# Designing a minibinder against a DUF3795 protein

A tryptophan on a loop of the target, a DUF3795 domain-containing protein, lay at the centre of this binding site, with a second tryptophan and a methionine nearby and charged residues around the rim. All structures and binding effects described here were predicted by computer and are not laboratory findings.

Target: MMMKLNQMIAVCGLDCKSCDIRRAPNDPEAAQRIVAWFKREGWLKEDEGITEIIERSMYCKGCKGDRSVHWSPDCEILTCCVDDKGHQFCYECSVFPCERLIAWTEQNEGYFEALNRLKTMKEDINR

Starting binder, 74 residues: QNLSRSERLKRRMARAAKKDPRLKMYENILNAALDNGAITEDFLEEAVEAAEKSSKAMRAFIKKHMPHYFHHHQ

Co-folded model of the target and the binder:
Amino acid sequence: MMMKLNQMIAVCGLDCKSCDIRRAPNDPEAAQRIVAWFKREGWLKEDEGITEIIERSMYCKGCKGDRSVHWSPDCEILTCCVDDKGHQFCYECSVFPCERLIAWTEQNEGYFEALNRLKTMKEDINR
Amino acid sequence: QNLSRSERLKRRMARAAKKDPRLKMYENILNAALDNGAITEDFLEEAVEAAEKSSKAMRAFIKKHMPHYFHHHQ
């Protein structure tokens, strides 16, 4: 499925194209990995599967989607960016990149890549 | 007719999630876990009390008692 880049990019710059929870409605292999995980946790019965995940909205539409169908809808960065300040991305904030975002990126190389993605997106807009 | 304890707890959780959509996924997971016997009614009641306080309280409850919820994606 082809989607606009901005729709797949979280407010913090993470790229959700490879997230199994987001992919589950449209990718059978991702869905099967999610089903196996949910069964291990006790969130699906042995005779349940992909149909039940979809019917119960147990997947993720991303930060730009419905917050009721989101796996981490109360993320601190999401809350600050969208709920508190009304932005679509952290690069829209007057103090970007803020201390919270920088500290967050120090925990994981992927989070650092996400910050760089936001910087690139901001530069592209200014062109 | 009297609703079961589980049904009353699910209704409280649904009300909280209607007021705050950030709680909806937690509601979906907890309902499924209860129906499958993976959690008890006492456990669900504690989760509902956290949800009625705030999404922050619910996130803290889930981090403490269901940490595998957060281990799925990096």

The binder laid helix 2 across target W43, M58 and W71, while helix 4 reached target D74 and the C-terminal loop met target W37, E41, W43 and W71. Every substitution was made in the binder, and each mutant was compared with the current lead, initially the starting design.

## 1. R22N+I29H

Both substitutions fell in helix 2, where R22 lay against target P73 and D74, and I29 against target W43, M58 and W71. The modelled interaction became much weaker, with no reliable bound arrangement. A polar histidine may suit that hydrophobic patch poorly, although the loss of arginine could also have mattered.

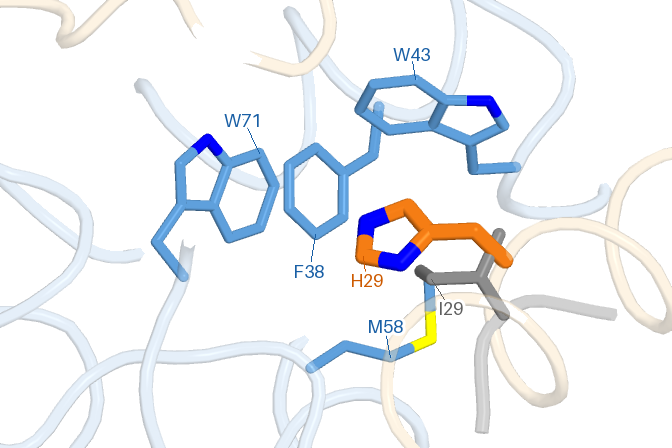
I29H beside target F38, W43, M58 and W71, with the old side chain gray, the new one orange and target residues blue. Only one of the repeated predictions is pictured each time, with dashes for its possible hydrogen bonds; the text follows the consensus of the predictions, so the two can differ.

## 2. H72P

In the C-terminal loop, H72 touched target I21 and W37. With proline there, the modelled interaction was essentially unchanged, and the starting design remained the current lead. P72 kept only the W37 contact, suggesting that the histidine ring added little.

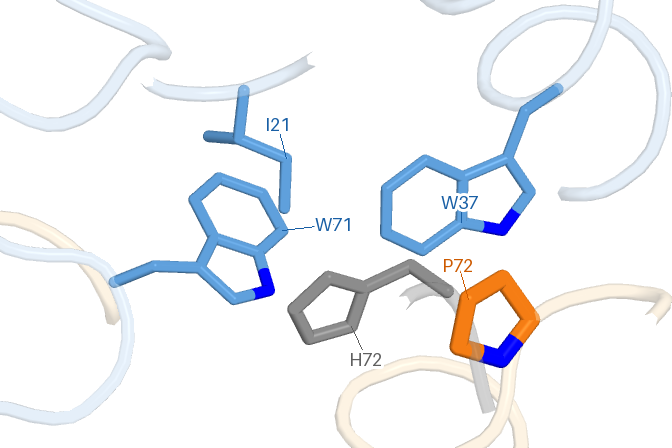
H72P with target I21, W37 and W71.

## 3. N36W+A38Q

N36 in helix 2 hydrogen-bonded to the backbone of target G42 and L44, and A38 in the following loop rested on G42. The pair weakened the modelled interaction. W36 leaned on target L44 and K45 without those bonds, Q38 only grazed target E41 and G42, and binder I29 lost target M58. Bulk was probably a poor exchange for backbone hydrogen bonds.

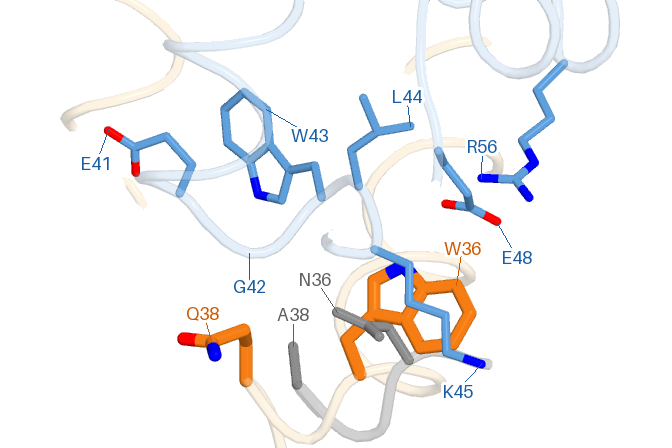
N36W+A38Q near target E41, G42, W43, L44 and K45.

## 4. K24Q

K24 in helix 2 sat against target S68. Glutamine made the modelled interaction stronger, and this mutant became the current lead. Q24 merely brushed S68, so the contacts did not explain the gain.

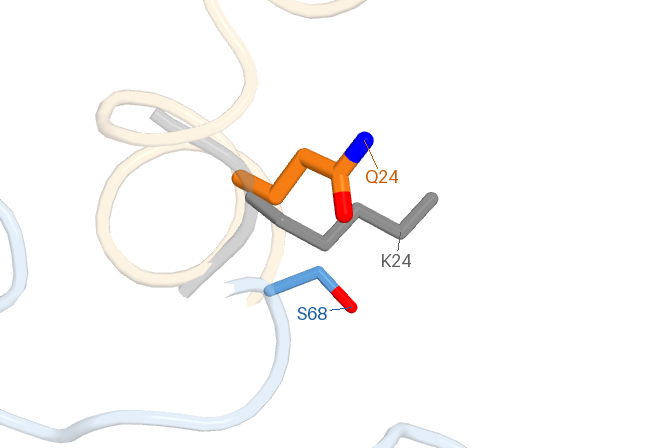
K24Q beside target S68.

## 5. H68W

H68 in the C-terminal loop touched and hydrogen-bonded to target E41. The modelled interaction was weaker with tryptophan. W68 kept the bond and also reached target W43, but binder Y26 lost its packing against target D74. The larger ring may have disturbed the fit elsewhere.

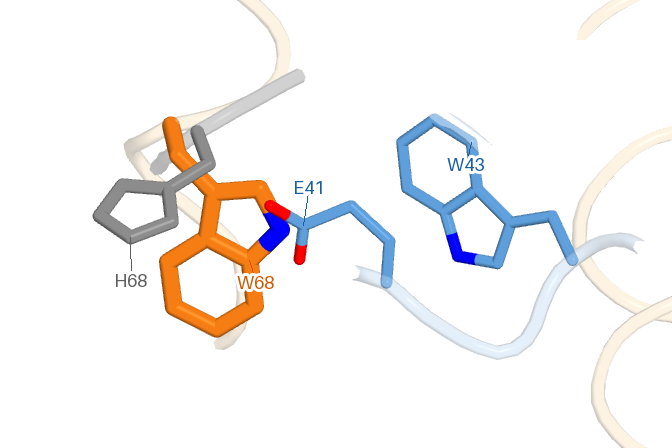
H68W with target E41 and W43.

## 6. Y69F+H72Y

Loop residue Y69 lay against target W43 and W71, bonding to W71 through both its backbone and its side chain, while H72 touched target W37. Together, the substitutions gave a weaker modelled interaction. F69 kept the packing but lost the side-chain bond, and Y72 bonded to target D20 and spread over target I21, I34 and W37. Target D74 lost its bond to binder Y26 and its salt bridge to R59, gaining bonds to binder S55 and K56. The missing hydroxyl was a plausible cause, but was not tested alone.

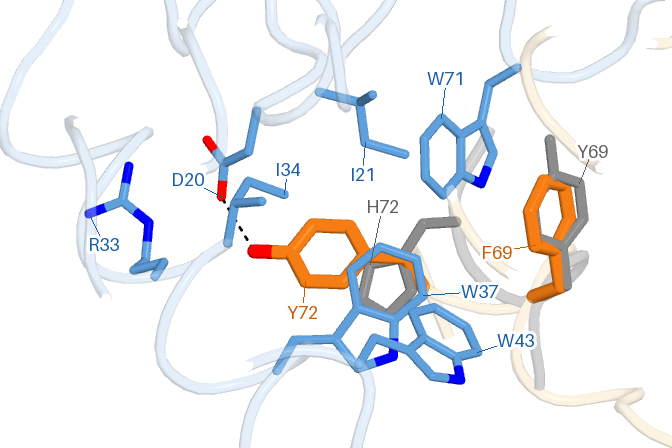
Y69F+H72Y among target D20, I21, I34, W37, W43 and W71.

## 7. N28R+A32W

In helix 2, N28 hydrogen-bonded to the backbone of target R56, and A32 touched target M58. The modelled interaction weakened sharply, and the binder could not be placed with certainty. Tryptophan may have overfilled the space that alanine occupied, though this pair alone could not establish that.

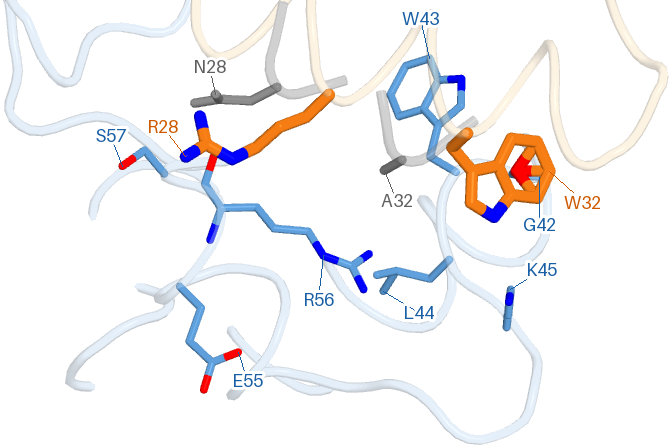
N28R+A32W near target W43, L44, K45, R56 and S57.

## 8. R59F+Y69R

R59 in helix 4 formed a salt bridge with target D74, and Y69 lay against both central target tryptophans. This mutant had a weaker modelled interaction. The binder shifted, with F59 touching D74 but unable to pair with its charge. R69 formed a salt bridge with target E41 but lost the packing and side-chain bond to target W71. The new charge pair apparently did not cover these losses.

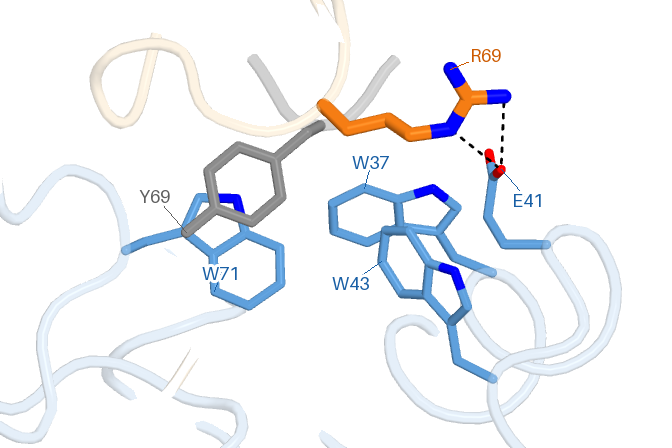
Y69R with target W37, E41, W43 and W71.

## 9. R22E+H73G

R22 in helix 2 contacted target P73 and D74, whereas H73 in the tail only skimmed target C19 and S72. A much weaker modelled interaction resulted. The binder moved, E22 scarcely reached P73, G73 had no lasting contact, and binder Y26 lost D74. Repulsion between glutamate and D74 was a likely contributor, although the glycine's effect was not separated.

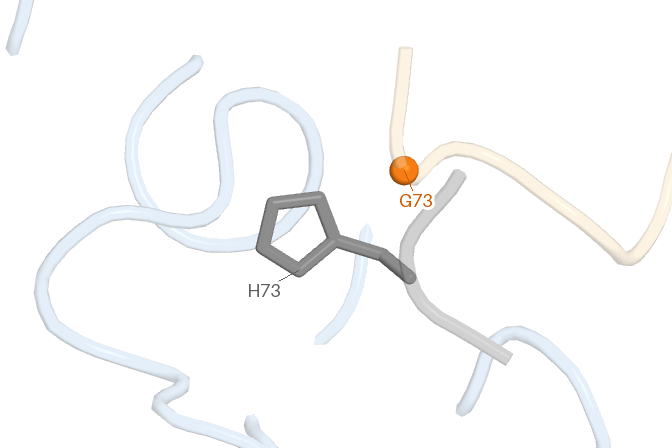
H73G, with the old binder overlaid on the new pose and no target residue near enough to draw.

## 10. I29F

I29 in helix 2 nestled against target W43, M58 and W71. Phenylalanine left the modelled interaction far weaker. F29 kept those partners and added target F38, so lost contacts were not the explanation. The patch may have needed the compact, branched shape of isoleucine as well as its hydrophobicity.

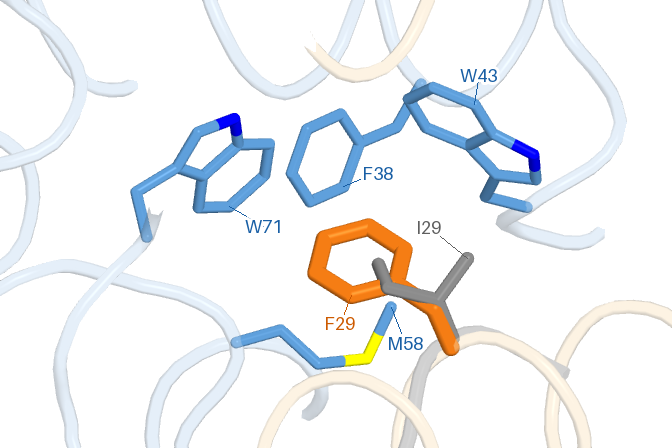
I29F among target F38, W43, M58 and W71.

## 11. N28D

The amide of N28 in helix 2 bonded to the backbone of target R56. With aspartate, the modelled interaction became much weaker and no dependable complex emerged. Aspartate is similar in size but cannot normally donate a hydrogen bond, so it probably faced backbone carbonyls that it could not satisfy.

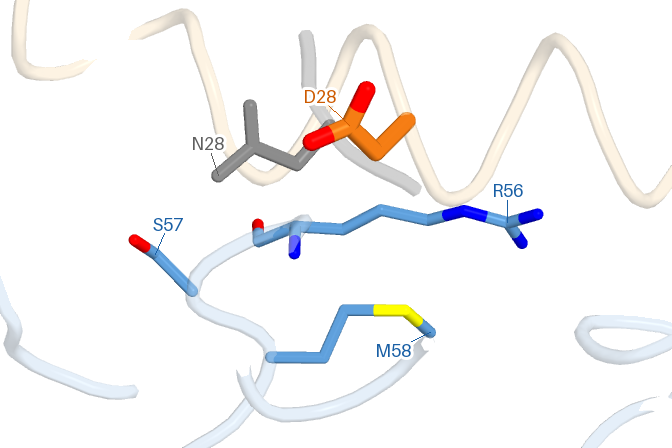
N28D beside target R56, S57 and M58.

## 12. M66D

M66, in the loop after helix 4, covered part of target W43. Aspartate greatly weakened the modelled interaction, leaving the binder's position uncertain. The likely cost was replacing a flexible hydrophobic side chain with a short, charged one against the indole ring.

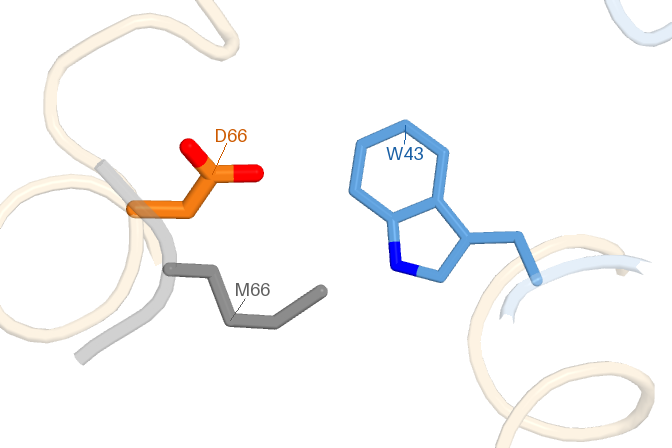
M66D beside target W43.

## 13. A33L

A33 in helix 2 made only glancing contact with target G42 and W43. The modelled interaction was far weaker with leucine, and no convincing binding mode was found. Alanine's small size may have been what let the helix approach this target loop.

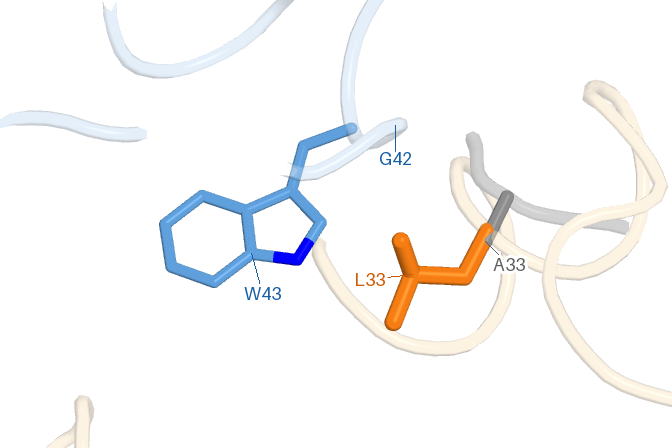
A33L with target G42 and W43.

## 14. Y69L

Y69 in the C-terminal loop contacted target W43 and W71 and bonded to the W71 backbone. On its own, leucine made the modelled interaction much weaker. L69 retained the packing and main-chain bond but lost the side-chain bond, while binder M25 lost target S57 and M58, and Y26 lost its bond to target D74. As mutants 6 and 8 also suggested, the site seemed to favor a ring and a hydroxyl together.

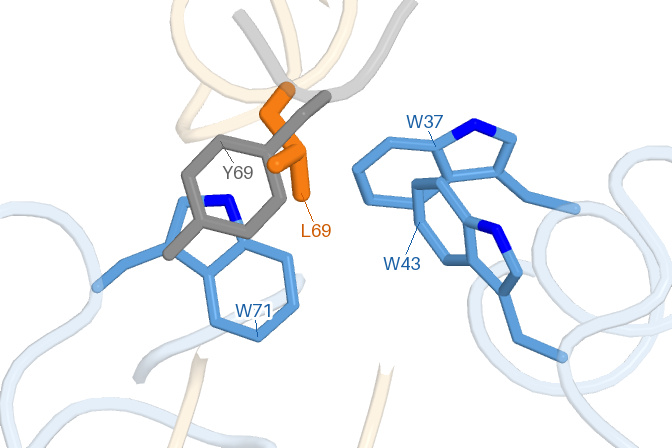
Y69L with target W37, W43 and W71.

## 15. N28R

N28 in helix 2 had its hydrogen bond to the backbone of target R56. Arginine strengthened the modelled interaction, and the current lead became K24Q+N28R. R28 bonded to the backbone of target S57 and S68 and lay along S57 and M58, although binder M25 lost S57 and N36 lost its bond to target L44. A long side chain rich in hydrogen-bond donors probably suited these carbonyls. In hindsight, A32W was the likely problem in mutant 7.

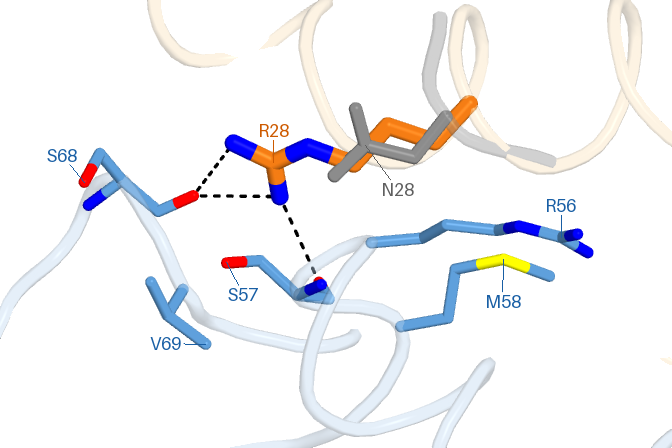
N28R with target R56, S57, M58, S68 and V69.

## 16. R28K+R59Y

R28 in helix 2 held the backbone of target S57 and S68, while R59 in helix 4 bonded to target S72 and paired with D74. Replacing both made the modelled interaction far weaker. The binder shifted, K28 merely touched target R56, and Y59 touched D74, with the old polar bonds gone. Positive charge alone apparently did not reproduce the bonding of R28, though either substitution could have driven the decline.

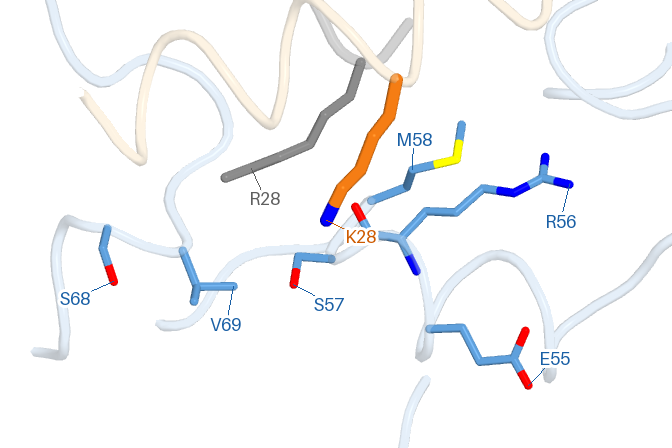
R28K near target R56, S57, M58, S68 and V69.

## 17. D20N+H72P

D20, in the loop before helix 2, had no persistent target contact, and H72 touched target I21 and W37. The modelled interaction grew stronger, making this mutant the current lead. N20 remained out of contact and P72 kept W37. Binder R22 gained a salt bridge to target D74 as Y26 lost that partner, while P21 gained target S68 and M25 gained target Y59. Since H72P had been neutral earlier, removing a negative charge near R22 may have helped, but D20N was never tested alone.

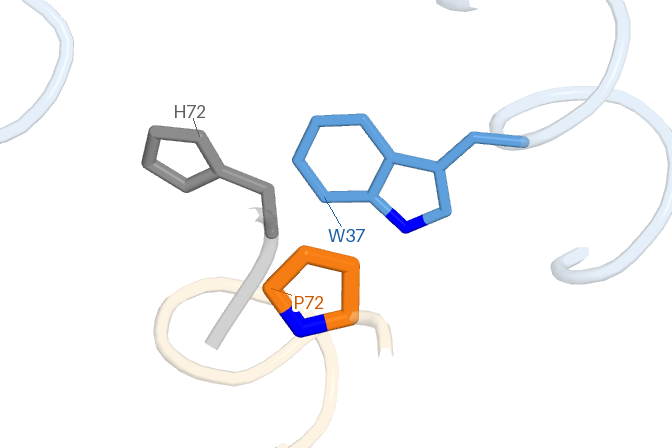
H72P beside target W37, with the old binder overlaid on the new pose.

## 18. F70L

F70 in the C-terminal loop only brushed target W71 and S72. Leucine caused a large weakening of the modelled interaction. L70 had no stable target contact, and target D74 exchanged its bonds to binder R22 and S55 for bonds to Y26 and R59. So light an original contact did not explain the loss, and the ring may instead have supported the binder's own loop.

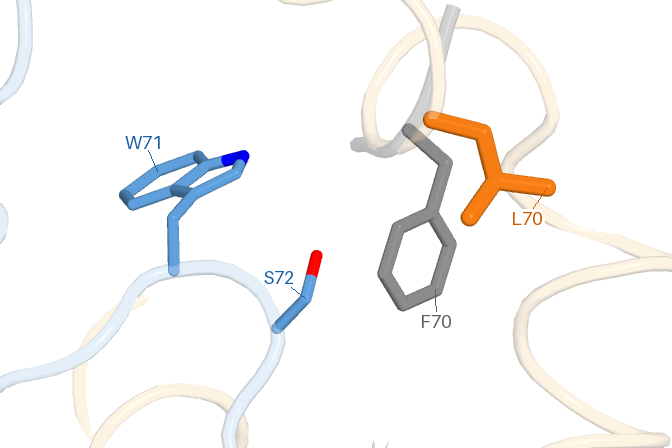
F70L with target W71 and S72.

## The final design

The best design overall was mutant 17, carrying D20N+K24Q+N28R+H72P. Its modelled interaction was far stronger than that of the starting binder, and its interface was predicted with confidence.

Final binder: QNLSRSERLKRRMARAAKKNPRLQMYERILNAALDNGAITEDFLEEAVEAAEKSSKAMRAFIKKHMPHYFHPHQ

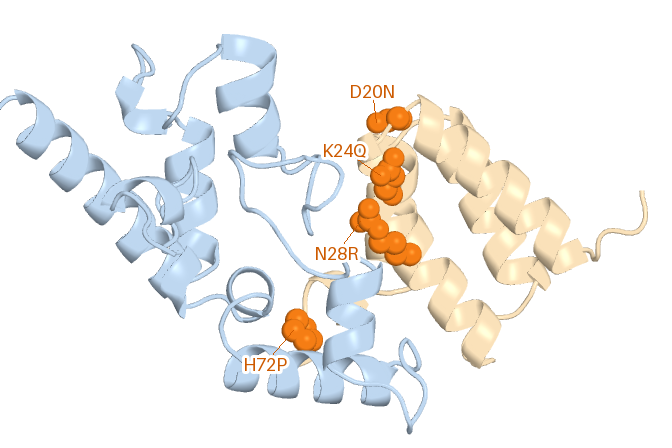
The final complex, with the target pale blue, the binder pale orange and side chains that differ from the start as orange spheres.

## What the target wanted

The predictions favored a closely fitted hydrophobic centre, with binder M25, I29, M66 and Y69 covering target W43, M58 and W71. Position 29 did best with isoleucine, 66 with methionine and 69 with tyrosine. Small residues were preferred at 33 and probably 32, and phenylalanine at 70 despite its light contact.

Around that centre, they favored hydrogen-bond donors facing the target backbone: R28 for target R56, S57 and S68, and probably N36 for target G42. Binder H68 suited target E41. Arginines at 22 and 59, changed only in paired substitutions, appeared to suit the acidic rim, where R22 finally paired with target D74 and D83, and R59 with target E76. Glutamine was preferred to lysine at 24, and proline was tolerated at 72.

The predictions argued against acidic residues at 28, 66 and probably 22, and against extra bulk at 29, 33, 68 and probably 32, even where a larger side chain touched more of the target.